# Shaping a nanobody against a DUF5678 protein

The starting design is a nanobody (VHH) that lays its CDR3 loop along a strand of its target, a DUF5678 domain-containing protein from Oscillatoriales.

Target sequence: MINTSETHFNPRLGKVFPGREPNPEEIEKVEAEMQALMKRCDEIFEAAKPKLIDDYYDWYMVIEPESGDYFIDKDDKVAIQKAREKHQDTWCAVYGINETGACCRV

Starting nanobody: EVQLVESGGGVVQPGGSLRLSCAASGSSVSTNIMAWYRQAPGKQRELVALILRSGSTRSADSVKGRFTISRVNAKDTVYLQMNSLRPEDTALYYCYMLRAVGRLLVQYWGQGTLVTVSS

Co-folded model of the target and the binder:
Amino acid sequence: MINTSETHFNPRLGKVFPGREPNPEEIEKVEAEMQALMKRCDEIFEAAKPKLIDDYYDWYMVIEPESGDYFIDKDDKVAIQKAREKHQDTWCAVYGINETGACCRV
Amino acid sequence: EVQLVESGGGVVQPGGSLRLSCAASGSSVSTNIMAWYRQAPGKQRELVALILRSGSTRSADSVKGRFTISRVNAKDTVYLQMNSLRPEDTALYYCYMLRAVGRLLVQYWGQGTLVTVSS
């Protein structure tokens, strides 16, 4: 059950900060980490893409950047589930298996 | 559902200016990382500029001093001000949003707006 409340969420720590916004330094630290994670995920995606794109076009790929693992399925929820079975609490990123990695349609 | 809709593209002479707009719905521009990417014919898509949730911005070296990303939170809109345009800036320009849901990173893309710089 996912409840996105009015309280501020710190994605790195997984904590909710009731009634208080994170300060600018906390926000920038989390955002720098997100950018570094996406950069690593982009590298993994680009390396994997030539092997997958012909057979699995527009399937979803969920990448766990710390391990370099990736998981694919035509259903995004299933790909996410596969990733979470092995990597319960780490960052993951969702890609579409296509020329750009864009995954958000419909 | 998140949607990003770009506008403001067109044909301009070298040295001219354009301002691109990206209207977001389904999630806020202020709570996500927003960016502009571009793809020239025959080239890979590249990052042009980004704006962090803090409001801090970064630009690619190729456009530094010429392009400025900004946002107006009340309008849920991100802008790319492009000055001193060059023929090599000709590309399809895409709005991009990076959103975190828990520890899952999700990226959203617009359909793009075409910028053509030619004499």
């Amino acid at each position: 059950m996912i409840n996105t409340s009015e309280t501020h969420f710190n994605p790195r720590l997984g904590k909710v900060f009731p009634g208080r916004e994170p300060n600018p330094e906390e926000i920038e630290k989390v955002e720098a980490e997100m950018q570094a994670l996406m950069k690593r995920c982009d590298e993994i995606f680009e390396a994997a893409k030539p092997k997958l794109i012909d057979d699995y076009y527009d399937w979803y790929m969920v990448i766990e950047p710390e391990s370099g693992d990736y998981f694919i399925d035509k259903d995004d929820k299933v790909a996410i589930q596969k990733a979470r079975e092995k990597h319960q609490d780490t960052w993951c990123a969702v890609y579409g298996i296509n020329e750009t990695g864009a995954c958000c349609r419909v | 559902e998140v949607q990003l809709v770009e506008s403001g593209g067109g044909v301009v002479q070298p040295g001219g200016s354009l301002r691109l707009s990206c209207a977001a719905s389904g999630s806020s521009v202020s709570t996500n990382i927003m960016a502009w990417y571009r793809q020239a014919p025959g080239k890979q898509r590249e990052l042009v500029a980004l704006i962090l949730r803090s409001g801090s911005t970064r630009s690619a070296d190729s456009v530094k001093g010429r392009f400025t990303i900004s946002r107006v939170n009340a309008k849920d809109t991100v802008y790319l001000q492009m000055n001193s345009l060059r023929p090599e800036d000709t590309a399809l320009y895409y709005c991009y949003m990076l959103r975190a849901v828990g520890r899952l990173l999700v990226q959203y893309w617009g359909q793009g707006t075409l910028v053509t710089v030619s004499s």

Numbering runs sequentially along each chain, with no antibody scheme. The backbone of binder Arg103 and Leu105 pairs with the target strand at Cys92 and Val94, while binder Leu98 and Leu105 rest against target Met34 and Met38 on a helix. CDR2 meets that helix's polar residues Glu28, Glu31 and Gln35.

All structures and outcomes here come from computation, and none was measured in an experiment. Each variant makes swaps in the nanobody and is compared with the baseline, the best design so far.

## 1. Arg103Leu + Leu105Val

What follows from putting smaller, nonpolar side chains at these CDR3 positions?

The variant scores below the baseline. Binder Leu103 lacks arginine's hydrogen bond to the backbone of target Asp89, and binder Val105 no longer reaches target Met34. Strand pairing survives, but the pose shifts and binder Ser54 loses target Glu28. Either swap could be responsible.

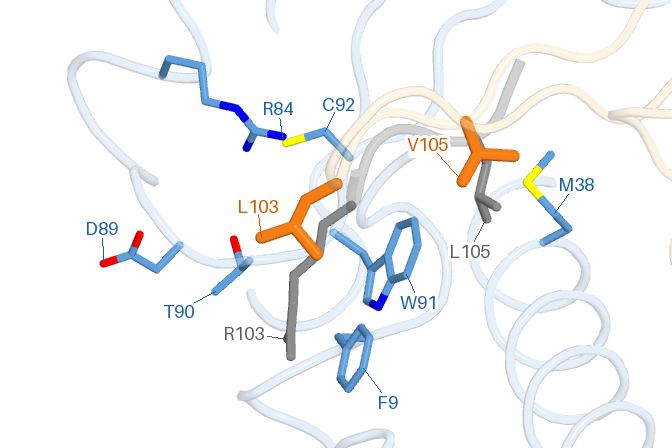
Arg103Leu + Leu105Val, with old side chains in gray, new ones in orange, and target residues including Met38, Asp89 and Trp91 in blue. Here and below, any dashes link polar atoms that lie close in one sampled model; the text goes by what most predictions agree on, which may be fewer bonds.

## 2. Gly102Ala + Leu105Tyr

How does CDR3 fare with an added methyl group and an aromatic ring?

The modelled interface deteriorates. Binder Tyr105 keeps leucine's contacts and adds target Leu37, and the backbone of binder Ala102 bonds to target Arg84. Elsewhere there are gains and losses, including binder Ala100 parting from target Met34. The contacts do not clearly explain the decline.

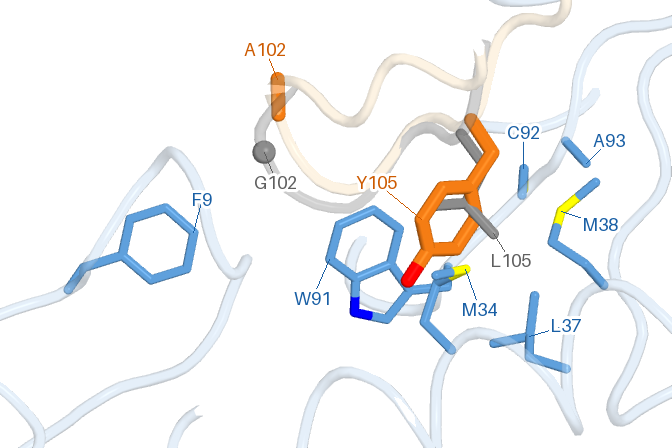
Gly102Ala + Leu105Tyr beside target Met34, Leu37, Met38 and Trp91.

## 3. Val106Arg + Gln107Arg

What do neighbouring arginines do near the end of CDR3?

They make a better predicted binder, and both are carried forward. Binder Val106 had no stable partner, whereas Arg106 forms a salt bridge with target Asp76 and lies against target Val94. Binder Arg107 trades glutamine's hydrogen bond to the target Gly101 backbone for a salt bridge with target Asp42 and contact with target Met38.

Arginine probably suits these sites because its long stem can cover nonpolar surface while its charged tip reaches an acid.

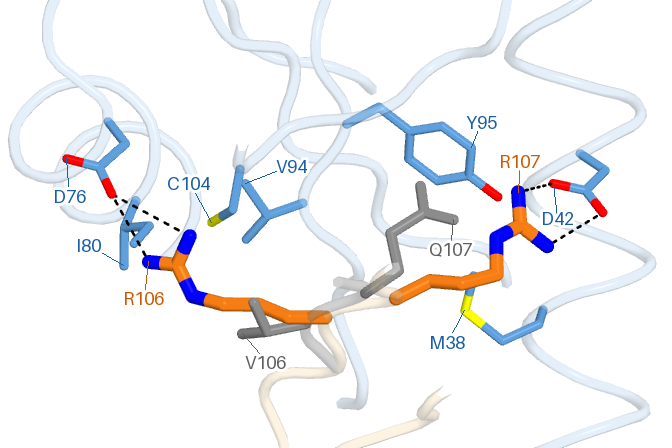
Val106Arg + Gln107Arg with target Met38, Asp42, Asp76 and Val94.

## 4. Ser54Thr + Arg58Gln

What happens when CDR2 gains a methyl group and gives up a charge?

The modelled interface improves, making this the new baseline. Binder Ser54 only grazed target Pro24, Ile27 and Glu28 in the previous baseline; Thr54 settles against them and hydrogen-bonds to the glutamate. Binder Gln58 gives up arginine's salt bridge to target Glu28. Threonine's closer fit plausibly outweighs that loss, though neither swap is tested alone.

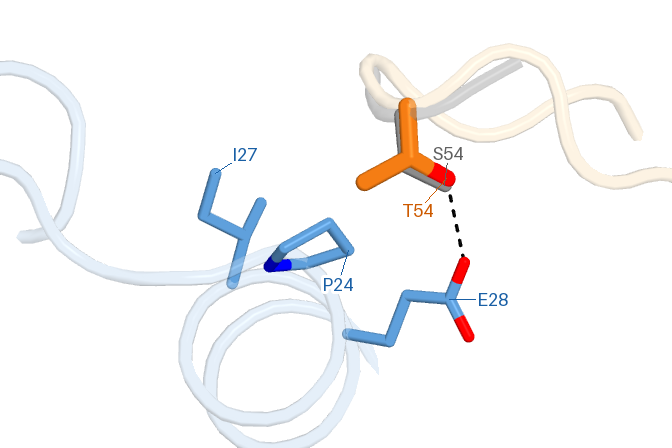
Ser54Thr beside target Pro24, Ile27 and Glu28.

## 5. Thr31Trp + Leu98Ile

How does a large CDR1 ring combine with a leucine isomer in CDR3?

This variant scores far below the baseline. Binder Trp31 touches target Arg12, as threonine did. Binder Ile98 keeps target Met38 but loses Met34, and binder Thr54 loses its hydrogen bond to target Glu28. Branching nearer the backbone may fit the methionines less well, although the tryptophan could also contribute.

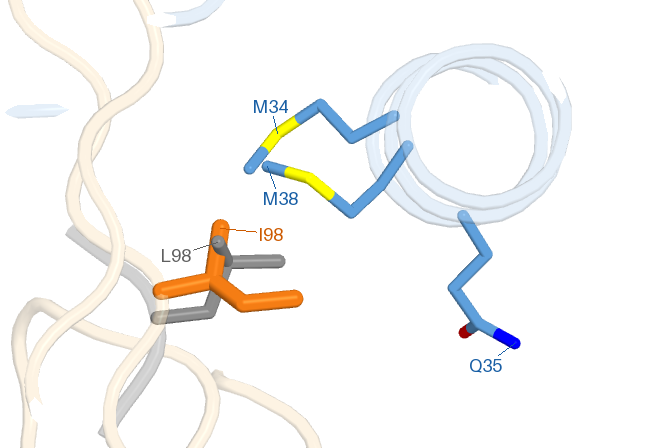
Leu98Ile with target Met34, Gln35 and Met38.

## 6. Ser56Lys + Gly102Val

What comes of enlarging a small residue in both CDR2 and CDR3?

The result is a poorer predicted binder. Binder Ser56 hydrogen-bonded to target Glu28, which lysine merely brushes despite its opposite charge. Binder Val102 gains target Phe9 and Arg84 but loses glycine's backbone bond to target Pro11. The new contacts may not repay the lost hydrogen bonds.

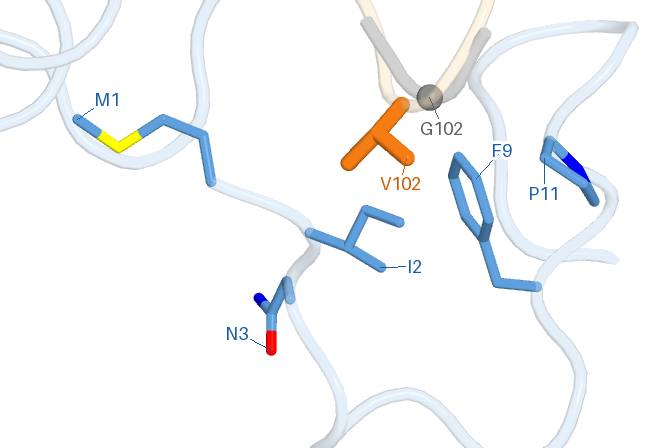
Gly102Val near target Phe9 and Pro11.

## 7. Leu98Pro + Leu105Tyr

How does the design respond when proline and tyrosine replace these leucines?

Its modelled interface deteriorates sharply. Binder Pro98 loses leucine's hold on target Met34 and Met38, while binder Tyr105 keeps most contacts but not target Leu37. The tyrosine accompanied a smaller decline in variant 2, which casts suspicion on proline, though the baselines and partner swaps differ.

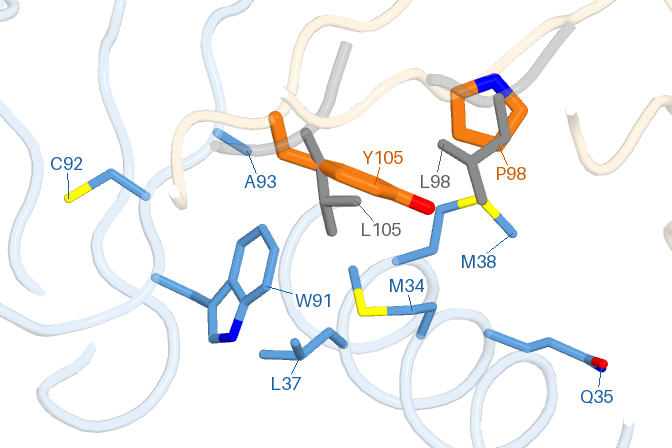
Leu98Pro + Leu105Tyr among target Met34, Leu37, Met38 and Trp91.

## 8. Arg53His + Ala100Leu

What is the effect of a shorter residue in CDR2 and a longer one in CDR3?

The variant is a much poorer predicted binder. Binder Arg53 bonded to target Glu31 and the Arg12 backbone, whereas histidine finds no lasting partner. Binder Leu100 keeps target Trp91 but exchanges Met34 for Phe9. The pose shifts and other CDR2 contacts fall away, perhaps through lost anchoring, crowding by leucine, or both.

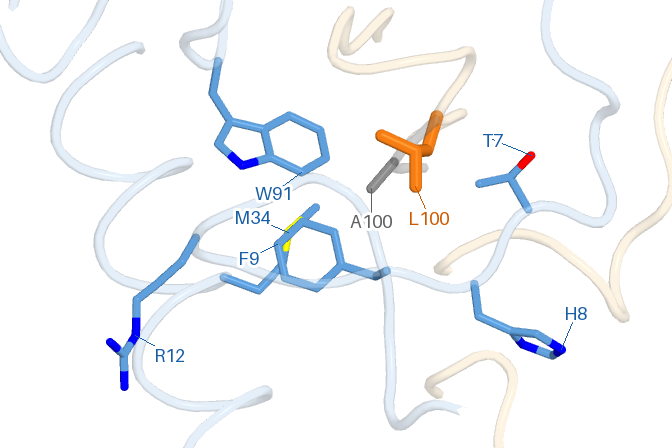
Ala100Leu with target Phe9, Met34 and Trp91.

## 9. Val101Thr + Arg103Gly

What if CDR3 gains a hydroxyl and loses an entire side chain?

The design scores far below the baseline. Binder position 101 has little contact before or after. Binder Gly103 retains the backbone bonds to target Arg84 and Cys92, but arginine's contacts with target Phe9, Gly14, Asp89, Thr90 and Trp91 vanish. That lost coverage, along with glycine's flexibility, is the likelier cause.

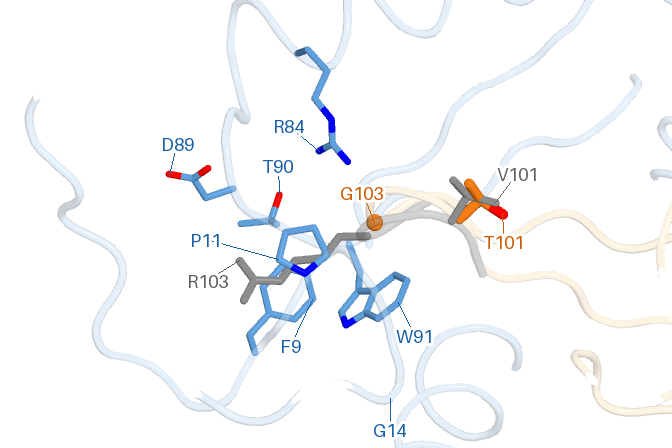
Val101Thr + Arg103Gly near target Pro11, Asp89, Thr90 and Trp91.

## 10. Arg103Met + Arg107Asn

How do neutral residues compare with these CDR3 arginines?

They give a poorer predicted binder. Binder Met103 still covers target Thr90 and Trp91 but cannot make arginine's hydrogen bonds to the target backbone at Gly14 and Asp89. Binder Asn107 loses the salt bridge to target Asp42 and only skims Met38. Both losses could matter.

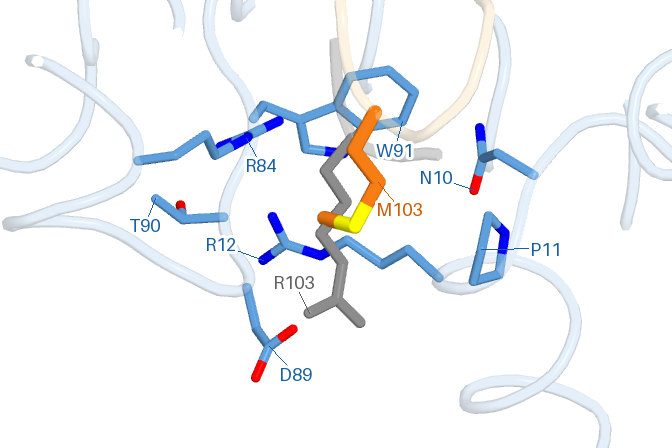
Arg103Met beside target Arg12, Asp89, Thr90 and Trp91.

## 11. Leu105Gly + Arg106Gln

What results from removing a leucine side chain and neutralizing its neighbour?

The variant scores far below the baseline, and cannot be placed reliably on the target. In the baseline, binder Leu105 sits among target Met34, Leu37, Met38, Trp91 and Ala93, and binder Arg106 pairs with target Asp76. The swaps presumably empty that pocket and remove the charge pairing.

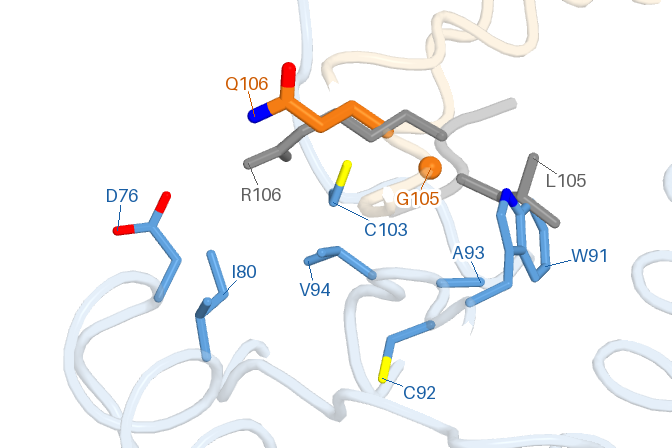
Leu105Gly + Arg106Gln with target Asp76, Trp91, Ala93 and Val94.

## 12. Thr31Asp + Thr54Arg

What happens when charged residues replace threonines in CDR1 and CDR2?

The modelled interface deteriorates. Salt bridges do form, from binder Asp31 to target Arg12 and from binder Arg54 to target Glu28. However, position 54 loses target Ile27, and binder Leu52 and Ser56 let go of target Glu28. Charges are costly to take out of water, so the bridges may be worth less than the fit they displace.

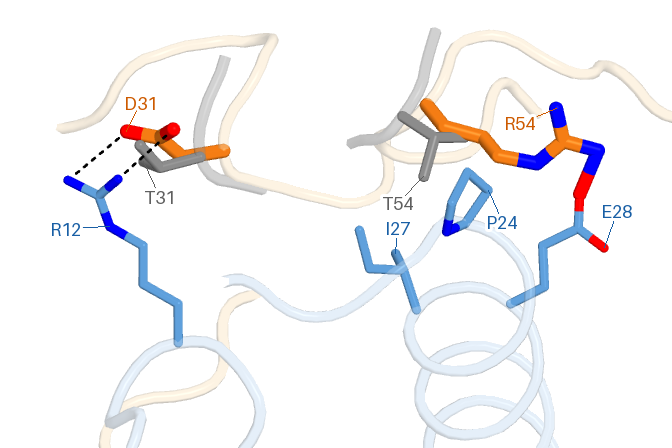
Thr31Asp + Thr54Arg with target Arg12, Pro24, Ile27 and Glu28.

## 13. Gly102Glu + Leu105Glu

How does CDR3 fare with a pair of glutamates?

This is a far poorer predicted binder, with no dependable pose. Binder Gly102 had bonded to the backbone of target Pro11, and binder Leu105 occupied the target's nonpolar pocket. Burying a carboxylate there is probably costly, though the swaps cannot be separated.

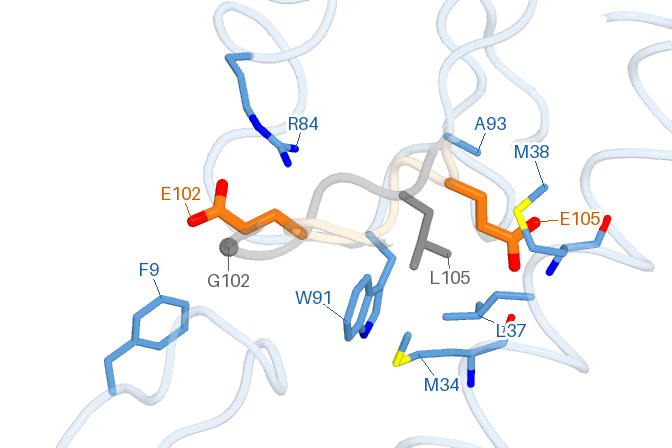
Gly102Glu + Leu105Glu laid onto the baseline pose, near target Phe9, Met34, Met38 and Trp91.

## 14. Arg53Thr + Leu98Glu

What do threonine and glutamate do opposite the target helix?

The design again scores far below the baseline, and its placement is uncertain. Binder Arg53 had formed a salt bridge with target Glu31, and binder Leu98 had covered target Met34 and Met38. An acid seems ill suited to those methionines, and the threonine may add to the cost.

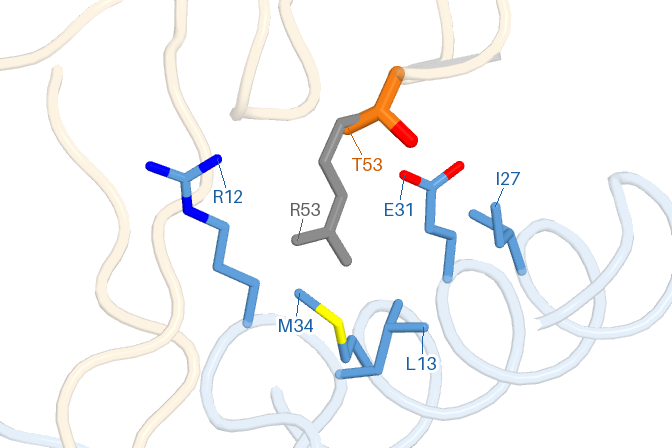
Arg53Thr laid onto the baseline pose, beside target Arg12, Glu31 and Met34.

## 15. Arg103Phe + Leu104Tyr

How do aromatic rings perform along the paired strand?

They yield a poorer predicted binder. Binder Phe103 still lies against target Thr90 and Trp91, but the hydrogen bonds to target Gly14, Arg84 and Asp89 disappear. Binder Tyr104 reaches target Val62 at the expense of Val94. The extra bulk apparently fails to compensate.

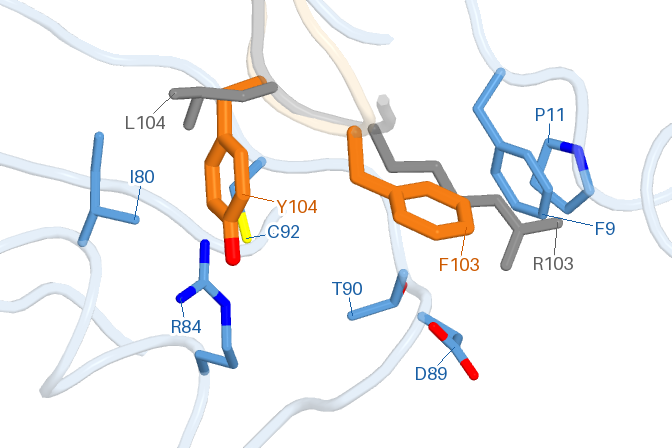
Arg103Phe + Leu104Tyr with target Ile80, Arg84, Asp89 and Cys92.

## 16. Arg53Ser + Val101Glu

What follows when CDR2 drops a positive charge and CDR3 gains a negative one?

The variant scores above the baseline and replaces it. Binder Ser53 gives up arginine's salt bridge to target Glu31 and its bond to the target Arg12 backbone. Instead it hydrogen-bonds to target Asn10 and Glu31, keeping the backbone bond to the latter. Binder Glu101 just grazes target Arg12, as valine grazed target Pro11.

A compact hydroxyl may fit this polar site well, and the glutamate may attract target Arg12 from a distance, but their shares are unknown.

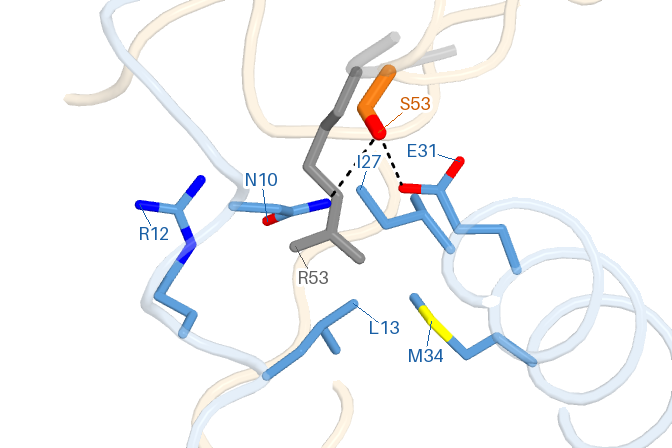
Arg53Ser among target Asn10, Arg12 and Glu31.

## 17. Ser30Arg + Ser53Asp

What comes of turning these serines into oppositely charged residues?

The modelled interface deteriorates greatly, and the pose shifts. Binder position 30 has no stable contact in either form. Binder Asp53 gains a salt bridge to target Arg12, but loses serine's hydrogen bonds and sits close to target Glu31. Repulsion between the acids is a likely explanation.

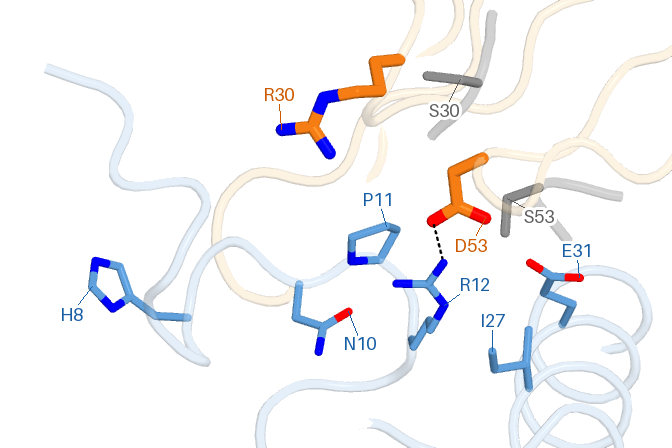
Ser30Arg + Ser53Asp near target Asn10, Arg12 and Glu31.

## 18. Ser30Arg + Gln58Lys

How does the same CDR1 swap behave alongside a lysine in CDR2?

It scores about level with the baseline, which is kept. Binder Arg30 again finds no steady partner, and binder Lys58 only brushes target Gln35, as glutamine did. Arg30 thus appears tolerated, which points further toward Asp53 as the problem in variant 17.

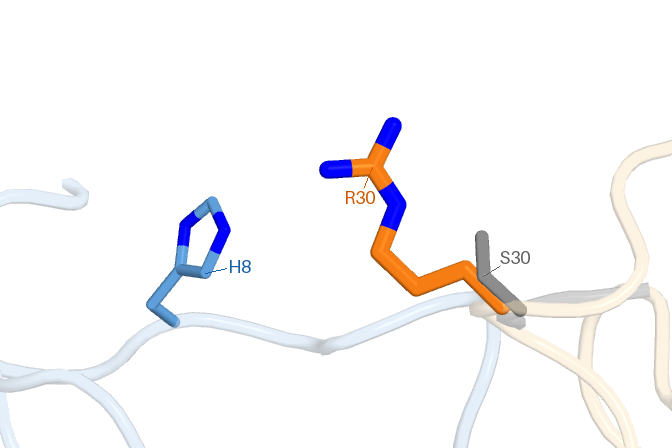
Ser30Arg with target His8.

## 19. Arg103Leu + Leu105Phe

What does leucine at 103 do when paired with phenylalanine at 105?

Together they make a much poorer predicted binder. Binder Leu103 again loses the hydrogen bond to target Asp89, while binder Phe105 keeps the pocket contacts and adds target Leu37. The rigid ring may fit awkwardly, but the contacts alone do not account for so large a drop.

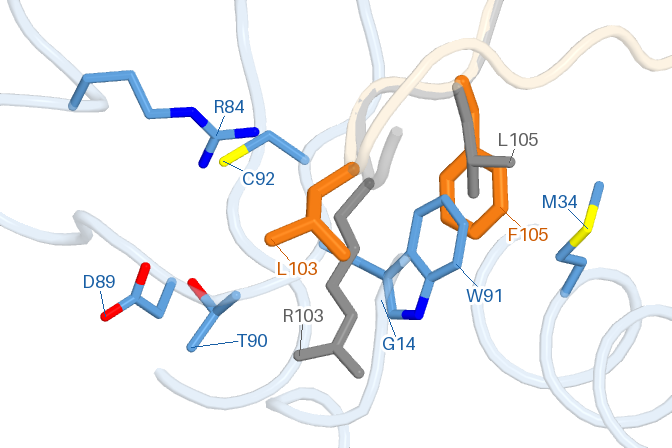
Arg103Leu + Leu105Phe beside target Met34, Asp89, Thr90 and Trp91.

## The resulting design

The best design is variant 16, which carries Arg53Ser + Ser54Thr + Arg58Gln + Val101Glu + Val106Arg + Gln107Arg. It is a far better predicted binder than the start, and its interface is modelled with confidence.

Final nanobody: EVQLVESGGGVVQPGGSLRLSCAASGSSVSTNIMAWYRQAPGKQRELVALILSTGSTQSADSVKGRFTISRVNAKDTVYLQMNSLRPEDTALYYCYMLRAEGRLLRRYWGQGTLVTVSS

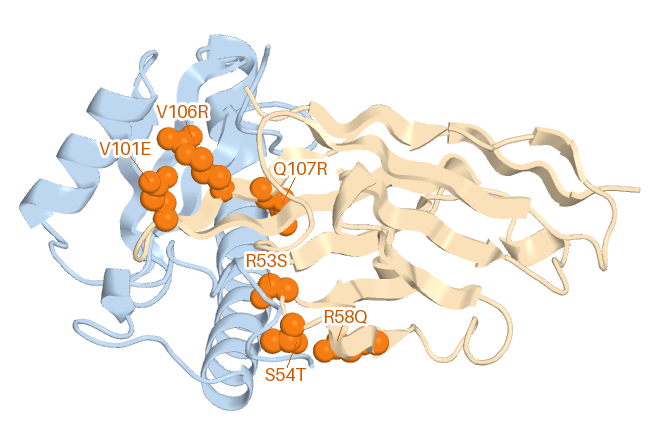
The whole final complex, with the target in pale blue, the binder in pale orange and side chains that differ from the start as orange spheres.

## What this target wants from a binder

The predictions favor a CDR3 whose backbone pairs with target Cys92 and Val94 and presents moderately sized nonpolar side chains. Binder Leu98 and Leu105 cover target Met34 and Met38, binder Ala100 also meets Met34, and binder Leu104 lies over target Ile80 and Val94. Every variant that alters one of these binder residues scores lower, though always with another swap present.

Around that core, the predictions favor arginine at binder position 103, covering target Thr90 and Trp91 and bonding to the Asp89 backbone, and at 106 and 107, reaching target Asp76 and Asp42. In CDR2 they favor small hydroxyl residues: binder Ser53 toward target Asn10 and Glu31, and binder Thr54 and Ser56 toward target Glu28. Binder positions 30 and 58 appear more permissive.

The modelled results argue against acids facing the methionine patch or target Glu31, against shrinking the core leucines or replacing them with rings, and against adding a salt bridge at the cost of close packing and existing hydrogen bonds.